# Side chains at the interface of a minibinder and MJ0769

The starting design was a helical minibinder of 94 residues, set against helices and adjoining loops of MJ0769, an uncharacterized protein from Methanocaldococcus jannaschii. All structures and outcomes described here were computed, and none was measured.

Target sequence: MIEIKISKIPRWDEINKIVKLREKDLVLLKLPKSVYEHPKMAYKLEYLKKKGIFIEVENAKRGRKRKVDDETVKKIHELIIEGYSVREIGNILGIGKSTVWDYAKDCIKELKLERFKKLVWEYREYLINKGKYSPSLQVLFLELEATVDYDLEKAKKILEDIIKHVKEF

Starting design: SMLASYLQDAIKLLKRMIGKVKDEELRRRLESIKRKFEDLLRRYKESEGDEEEIERIYDEAEEVMDELYRVLKENPELLSEGIEAAKEIAEERQ

Structure prediction before any mutation:
Amino acid sequence: MIEIKISKIPRWDEINKIVKLREKDLVLLKLPKSVYEHPKMAYKLEYLKKKGIFIEVENAKRGRKRKVDDETVKKIHELIIEGYSVREIGNILGIGKSTVWDYAKDCIKELKLERFKKLVWEYREYLINKGKYSPSLQVLFLELEATVDYDLEKAKKILEDIIKHVKEF
Amino acid sequence: SMLASYLQDAIKLLKRMIGKVKDEELRRRLESIKRKFEDLLRRYKESEGDEEEIERIYDEAEEVMDELYRVLKENPELLSEGIEAAKEIAEERQ
């Protein structure tokens, strides 16, 4: 398998060179999320996929310089999930509070999202068990589900509106 | 009953959505879905408490609701009208 990495939108002559390599072997093209989602890349991606080029989107978060190894970062995240403070984690792992903070804040964001999704799921189950999960409410939950991964604050407001409407039922 | 209320809510929701939609093909799809819910409500009333028929109606109602979900997901403008209709229905039940 031939692996090719790009960091910017390739010119058409570069696209054609990539496609030509497919004659020799399977080709995997790696690119950043920003390139993958760019409007000027859309038609080039369709062309590449049609020609049998495999596409892998790299996570933009890989650009962060690491002060600690991956296993220690995993331990920080596990302790955040278990409810330890940043200070407590620094003491447990023998690393600076600021270093813990640098890696914990992304995990805290993900934890808040997962906790909110769990709350939504539990409230939906509550409504089902009470016989209140009507087709009208299911439509409102569809808006919430379409929003939550992209705008957590808007998703929270949608849930607040759903709760208000249930009380008015 | 909870099944009757569920079906009546679906029919009311679809009636409001149909009144808001300008695209004739989407309107026909919504009308088809509404007729399915109306047929289920008629079957429920005719069931006279037959538990096996009620369970079949319940399962079919979920299938029709899944069809409505697919239509809404495929058509963002229609989802917006559905949200507004659902809010109107919620406000009327005070």
């Amino acid at each position: 398998m031939i692996e090719i990495k790009i960091s910017k939108i390739p010119r058409w002559d570069e696209i054609n060179k990539i496609v030509k390599l497919r004659e020799k072997d399977l080709v995997l093209l790696k690119l950043p999320k920003s390139v993958y989602e760019h409007p000027k890349m859309a038609y080039k991606l369709e062309y590449l996929k049609k020609k049998g080029i495999f596409i892998e989107v790299e996570n933009a978060k890989r650009g962060r310089k690491r002060k600690v190894d991956d296993e220690t970062v995993k331990k920080i995240h596990e302790l955040i999930i278990e409810g330890y403070s940043v200070r407590e984690i620094g003491n447990i792992l023998g690393i600076g509070k600021s270093t813990v903070w640098d890696y914990a804040k992304d995990c805290i964001k993900e934890l808040k999202l997962e906790r909110f999704k769990k709350l939504v799921w539990e409230y939906r189950e509550y409504l089902i068990n009470k016989g209140k999960y009507s087709p009208s409410l299911q439509v409102l939950f569809l808006e919430l589900e379409a929003t939550v991964d992209y705008d957590l604050e808007k998703a929270k407001k949608i849930l607040e509106d759903i709760i208000k409407h249930v009380k008015e039922f | 009953s909870m099944l009757a209320s569920y079906l009546q809510d679906a029919i009311k929701l679809l009636k409001r959505m149909i009144g808001k939609v300008k695209d004739e093909e989407l309107r026909r799809r919504l009308e088809s879905i509404k007729r399915k819910f109306e047929d289920l409500l008629r079957r429920y009333k005719e069931s006279e408490g037959d538990e096996e028929e009620i369970e079949r109606i319940y399962d079919e109602a979920e299938e029709v609701m899944d069809e409505l979900y697919r239509v809404l997901k495929e058509n963002p403008e229609l989802l917006s009208e559905g949200i507004e209709a659902a809010k109107e229905i919620a406000e009327e039940r005070q």

Binder helix 1 gathered Tyr6, Asp9, Ala10 and Leu13 around target Pro135. From helix 3, Met65, Tyr69, Leu72 and Lys73 covered a strip running from that proline through target Gln138, Val139 and Leu142. Helix 4 lay across target Glu143, Leu140 and Ser136 and continued to target His165 and Phe169. Each trial added mutations to the running best, initially this design, and was compared with it.

## The middle of helix 4

Trial 1 put serine in place of binder Asp9 and arginine in place of Ala86, and computed binding went down. The arginine formed salt bridges with target Glu143 and Asp161, but the serine lost the aspartate's hydrogen bonds to target Ser136, and the binder shifted, giving up several helix 4 contacts. Either mutation could have been responsible.

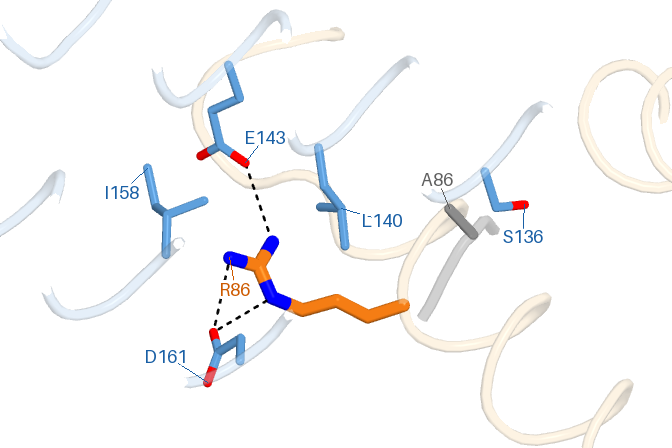
Arginine (orange) in place of binder Ala86 (gray), with target Ser136, Leu140, Glu143 and Asp161 in blue. The close-ups each come from a single predicted structure, whose polar contacts are dashed; the description keeps to bonds found in a majority of the models.

With glutamine in place of binder Lys87, trial 2 scored level with the running best and was not kept. The lysine had rested against target Leu140, which the glutamine only grazed, while binder Arg93 gained hydrogen bonds to target His165. The loss and gain may have offset each other.

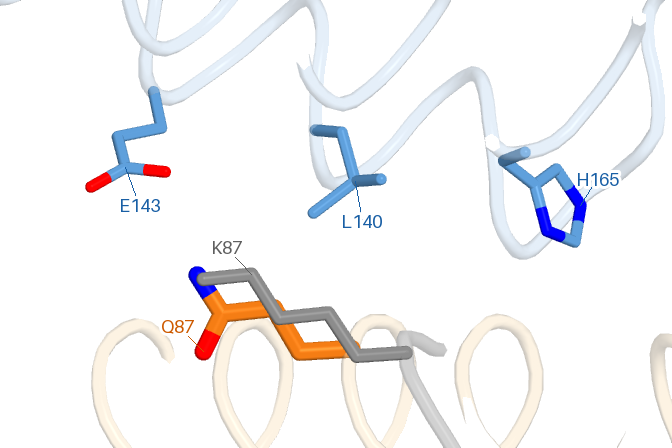
Glutamine in place of binder Lys87, with target Leu140, Glu143 and His165.

## The target strip from Pro135 to Leu142

Trial 3 combined tyrosine in place of binder Leu72 with histidine in place of Arg93, and scored far below the running best. The leucine had fitted against target Val139 and Leu142, and the arginine against target Phe169. The mutant could not be placed reliably on the target. A rigid ring may have been too bulky for the leucine's site, though neither mutation was tested alone.

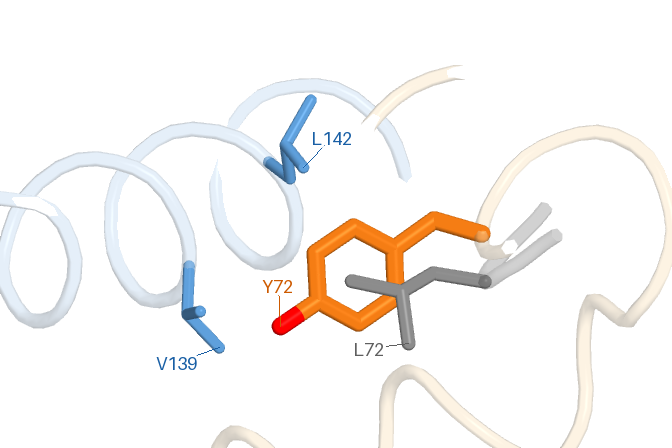
Tyrosine in place of binder Leu72, with target Val139 and Leu142.

In trial 4, a design with tyrosine in place of binder Ala10 was predicted to bind much more weakly. The alanine's methyl group had sat directly against target Pro135, and the mutant had no dependable binding position. Such a close approach probably left no room for an aromatic ring.

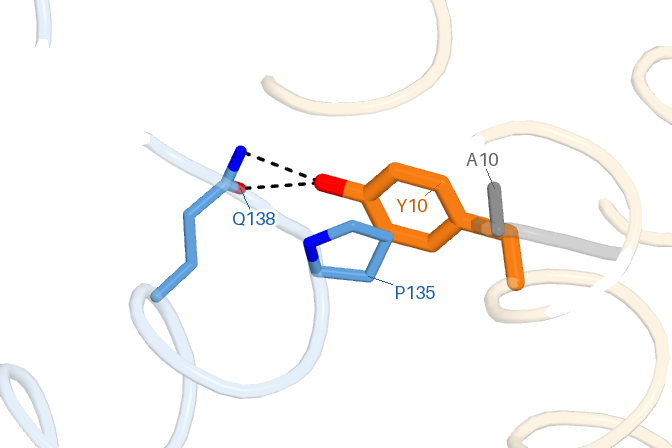
Tyrosine in place of binder Ala10, with target Pro135 and Gln138.

Isoleucine in place of binder Lys73 and phenylalanine in place of Gly82 lowered computed binding in trial 5. The phenylalanine covered target Val139, which the glycine had scarcely reached, but position 73 left target Leu142 for target Trp12, Tyr43 and Tyr47. That change of partners suggested a differently seated binder, and the new hydrophobic contacts brought no net benefit.

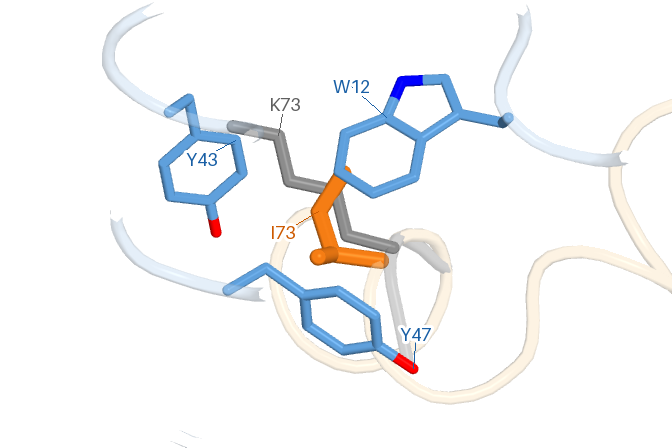
Isoleucine in place of binder Lys73, with target Trp12, Tyr43 and Tyr47 and the old binder overlaid on the new pose.

## Around target Leu140 and Gln138

Trial 6 put tyrosine in place of both binder Ile83 and Glu91, and the design was predicted to bind more tightly, becoming the running best. The isoleucine had touched only target Glu143. Binder Tyr83 also reached target Leu140 and Ile158 and hydrogen-bonded to target Asp161, a mixed surface suited to a nonpolar ring with a polar tip. Binder Tyr91 made no lasting contact, so position 83 was the likelier source of the gain.

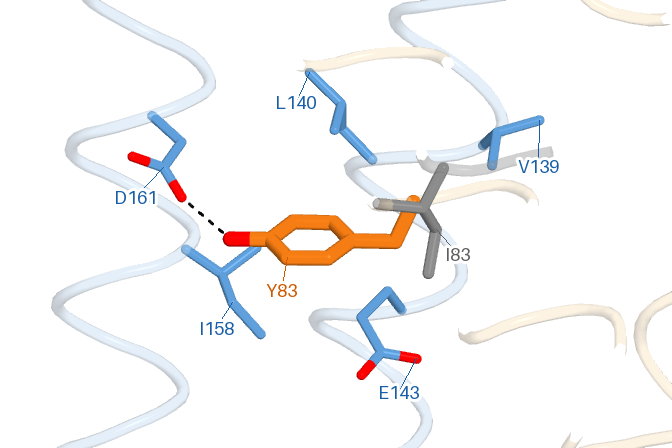
Tyrosine in place of binder Ile83, with target Leu140, Glu143, Ile158 and Asp161.

Phenylalanine in place of binder Tyr6 left computed binding about unchanged in trial 7, and the tyrosine stayed. The ring still lay against target Ser134 and Pro135, but removing the hydroxyl removed a hydrogen bond to target Gln138. That bond apparently added little, as is common when water can satisfy the same groups.

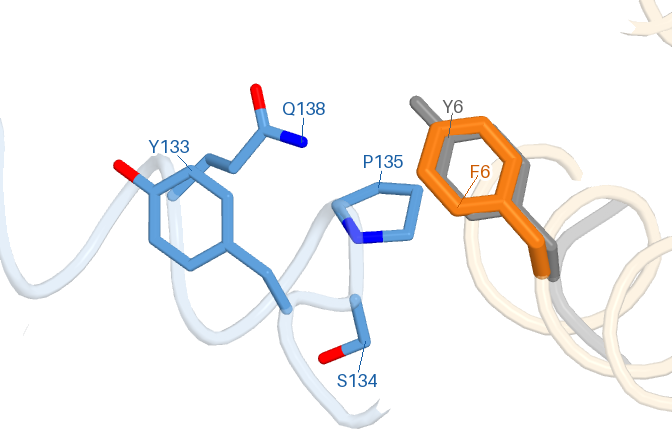
Phenylalanine in place of binder Tyr6, with target Ser134, Pro135 and Gln138.

Trial 8, with leucine in place of binder Tyr69 and valine in place of Ile89, scored slightly above the running best and replaced it. In the preceding design the tyrosine had touched target Leu142 and hydrogen-bonded to target Glu145, whereas the leucine settled against target Gln138. Position 89 only brushed target Ser136 before and after. The smaller side chain at 69 may have fitted more easily, but the two effects were not separated.

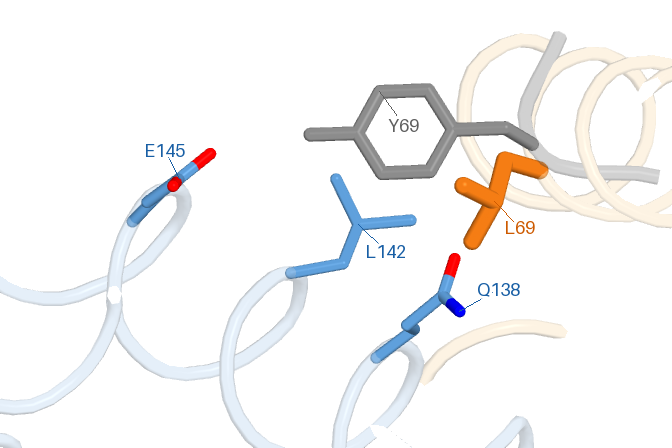
Leucine in place of binder Tyr69, with target Gln138, Leu142 and Glu145.

## The rim of the interface

In trial 9, glutamate in place of binder Tyr91 raised computed binding slightly, and this return to the starting residue was carried forward. The tyrosine had at most skimmed target Lys164, and the glutamate had no steady partner, so contacts did not explain the gain. The reversal did support crediting binder Tyr83 for trial 6.

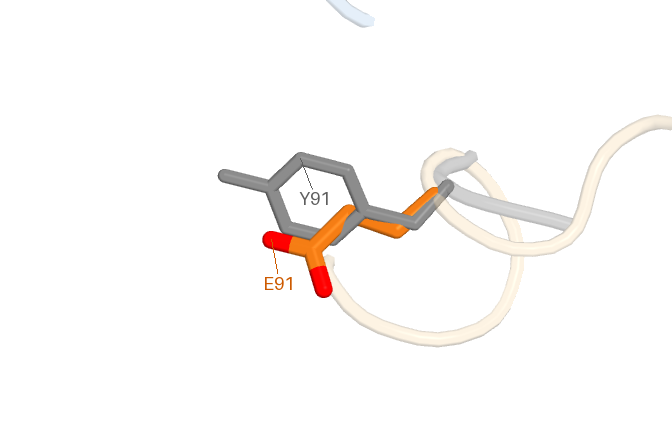
Glutamate in place of binder Tyr91, with the old binder overlaid on the new pose and no target residue near enough to draw.

Trial 10 brought valine in place of binder Leu30, glycine in place of Glu48 and arginine in place of Lys73, and the design was predicted to bind slightly more tightly. All three entered the running best. Position 30 in helix 2 and position 48 in a loop made no persistent target contact, and the arginine leaned on target Leu142 as the lysine had. The interface offered no clear explanation.

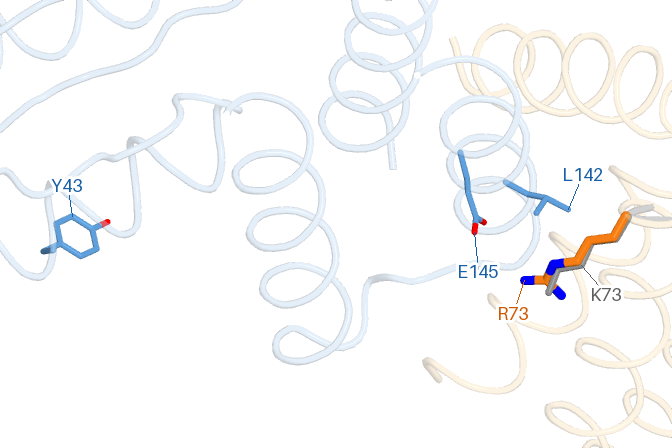
Arginine in place of binder Lys73, with target Tyr43, Leu142 and Glu145.

## The start of the target helix at Ser136

Threonine in place of binder Asp9 sent computed binding down in trial 11. It kept the contact with target Pro135 but lost the hydrogen bonds to the backbone and side chain of target Ser136. Backbone NH groups at the start of a helix lack their usual partners, and a negatively charged carboxylate caps them well. Threonine, like serine in trial 1, is shorter and neutral, and presumably could not fill that role.

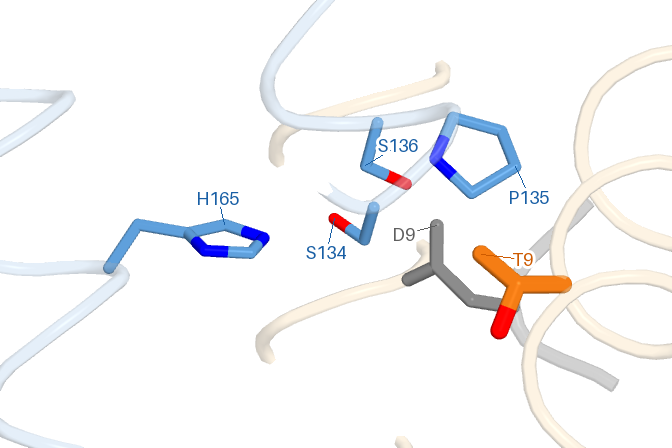
Threonine in place of binder Asp9, with target Ser134, Pro135 and Ser136.

## Along the face of helix 4

Trial 12 paired valine in place of binder Tyr83 with asparagine in place of Arg93, and scored about even with the running best, which stayed. The valine touched only target Glu143, giving up target Leu140, Ile158 and Asp161, while the asparagine still met target Phe169. Gains elsewhere, including a salt bridge from binder Arg73 to target Glu145, may have compensated.

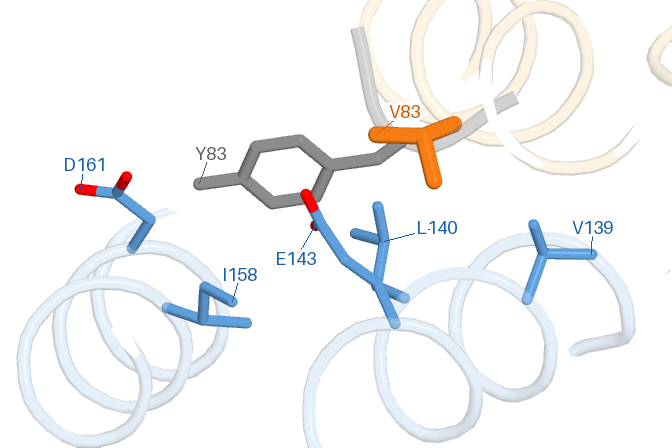
Valine in place of binder Tyr83 in trial 12, with target Leu140, Glu143, Ile158 and Asp161.

Lysine in place of binder Arg73, together with valine in place of Tyr83, made no clear difference to computed binding in trial 13 and was not adopted. The lysine stayed on target Leu142, and the valine again reached only target Glu143. No salt bridge was gained this time, but binder Leu69, Ala86 and Lys87 picked up target Leu142, Val139 and Leu140, respectively, perhaps making up for the missing ring.

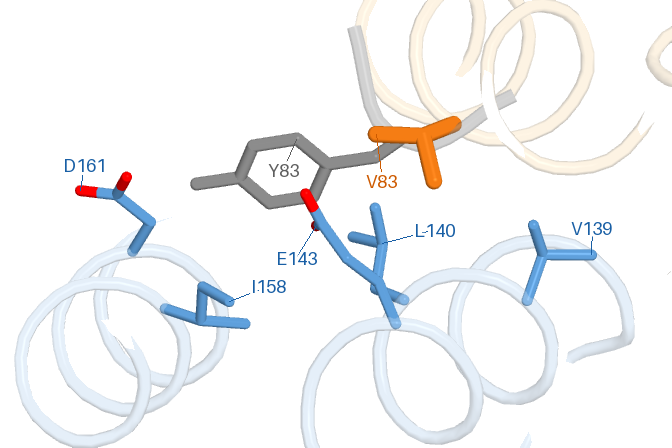
Valine in place of binder Tyr83 in trial 13, with target Val139, Leu140, Glu143 and Asp161.

Trial 14 used valine in place of binder Tyr83, leucine in place of Ala90 and asparagine in place of Arg93, and computed binding held about steady, leaving the running best unchanged. The valine touched target Leu140 and Glu143, the leucine extended from target His165 to target Ser136, Leu137 and Leu140, and position 93 lost target Phe169. In trials 12 to 14 alike, binder Leu69 gained target Leu142. The tyrosine thus seemed replaceable when other contacts adjusted, although valine was never tested alone.

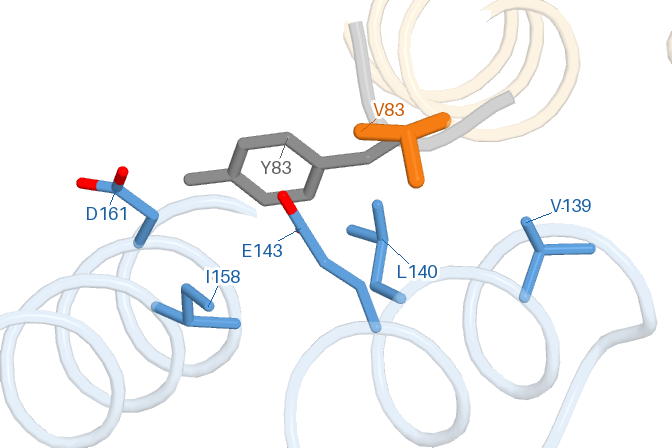
Valine in place of binder Tyr83 in trial 14, with target Leu140, Glu143, Ile158 and Asp161.

With asparagine in place of binder Ala86 and histidine in place of Lys87, trial 15 scored below the running best. The asparagine hydrogen-bonded to the backbone of target Ser136, and the histidine kept the contact with target Asp161. However, binder Tyr83 lost target Leu140, and binder Tyr6 lost target Ser134. A larger polar group at 86 may have disturbed the surrounding fit, though the histidine could also have contributed.

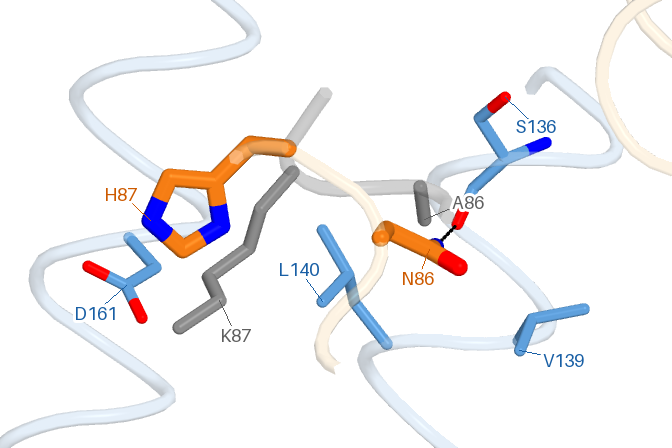
Asparagine in place of binder Ala86 and histidine in place of Lys87, with target Ser136, Leu140 and Asp161.

Trial 16 put tyrosine in place of binder Leu79, and the design was predicted to bind more weakly. The ring kept the leucine's contacts with target Leu142 and Glu143 and added target Lys40 and Ala146. Farther along, binder Arg93 left target Phe169, and binder Gln94 lost its hydrogen bond to target Glu168. Bulk near one end of helix 4 may have loosened the other.

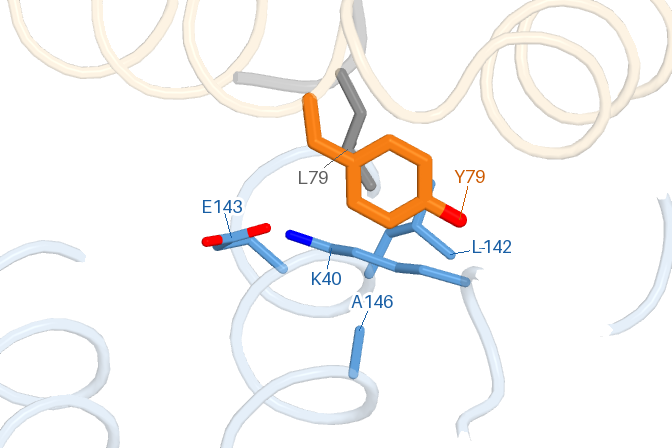
Tyrosine in place of binder Leu79, with target Lys40, Leu142, Glu143 and Ala146 and the old binder overlaid on the new pose.

Tryptophan in place of binder Tyr6, glutamate in place of Arg73 and tyrosine in place of Ala90 brought computed binding down in trial 17. Position 6 traded its hydrogen bond to target Gln138 for one to the backbone of target Tyr133. The new tyrosine hydrogen-bonded to target Ser134 and spread over target Ser136, Leu137, His165 and Phe169. The glutamate stayed on target Leu142. Crowding by the rings or repulsion from nearby target Glu145 was plausible, but no cause was isolated.

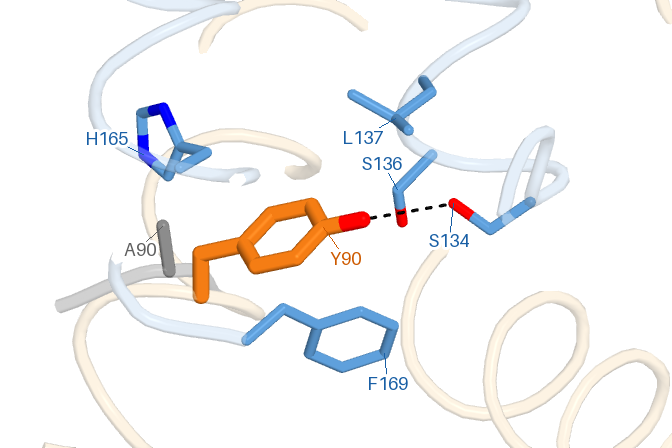
Tyrosine in place of binder Ala90, with target Ser134, Ser136, Leu137, His165 and Phe169.

Trial 18 combined lysine in place of binder Tyr83 with methionine in place of both Ala86 and Arg93, and computed binding went down sharply. The lysine formed a salt bridge with target Asp161 but lost target Glu143 and Ile158. Binder Met86 reached farther than the alanine, to target Leu137 and His165, while binder Met93 stayed on target Phe169. New hydrogen bonds from the helix 3 backbone to target Arg22 suggested that the binder had moved, perhaps pushed by the bulk at 86.

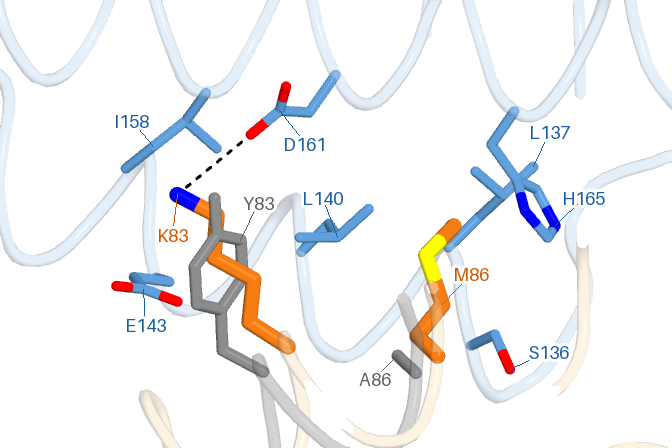
Lysine in place of binder Tyr83 and methionine in place of Ala86, with target Leu137, Leu140, Asp161 and His165 and the old binder overlaid on the new pose.

In trial 19, tryptophan in place of binder Ser80 scored about the same as the running best and was not kept. The serine had made no stable target contact, whereas the tryptophan lay against target Glu143 and Lys154. Covering these flexible, charged side chains probably offered little hydrophobic benefit.

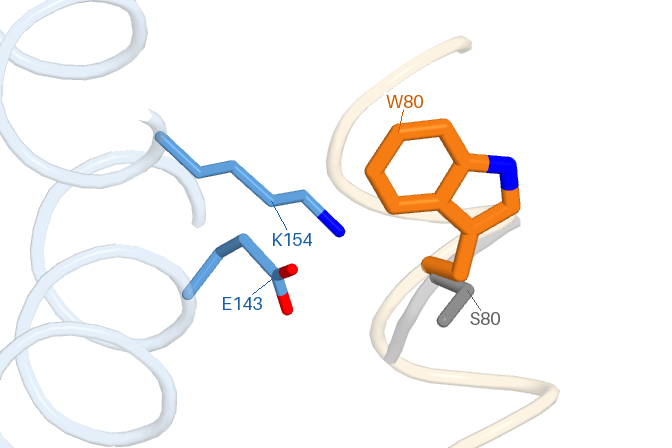
Tryptophan in place of binder Ser80, with target Glu143 and Lys154.

## The whole interface

The best design overall came from trial 10. It scored far above the start, and its interface was predicted with confidence. It carried valine in place of Leu30, glycine in place of Glu48, leucine in place of Tyr69, arginine in place of Lys73, tyrosine in place of Ile83 and valine in place of Ile89.

Final design: SMLASYLQDAIKLLKRMIGKVKDEELRRRVESIKRKFEDLLRRYKESGGDEEEIERIYDEAEEVMDELLRVLRENPELLSEGYEAAKEVAEERQ

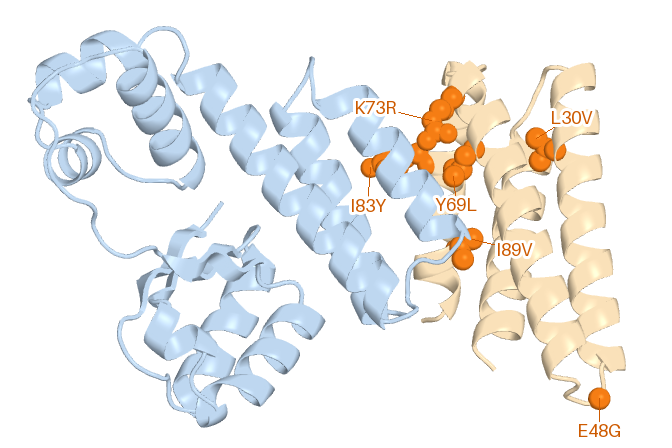
The final complex, with the target in pale blue, the binder in pale orange and side chains that differ from the start as orange spheres.

On binder helix 1, the predictions favored aspartate at 9 to hydrogen-bond with target Ser136 and a small residue at 10 against target Pro135, while tyrosine and phenylalanine served about equally at 6. On helix 3, the preferred design set leucines at 69 and 72 along target Gln138, Val139 and Leu142, with a long, positively charged side chain at 73. On helix 4, they favored leucine at 79, alanine at 86, and tyrosine at 83 spanning target Leu140, Ile158 and Asp161. That tyrosine gave the clearest predicted gain, although valine at 83 and leucine at 90 were tolerated alongside other mutations.

The predictions argued against removing the carboxylate at binder position 9 and against tyrosine at 10 or 79. Tyrosine at 72 or 90 and larger residues at 86 also appeared only in designs that scored lower, though always with other mutations. Added salt bridges and contacts often failed to raise computed binding, and the favored side chains appeared to be those that filled the available space while leaving the helices seated.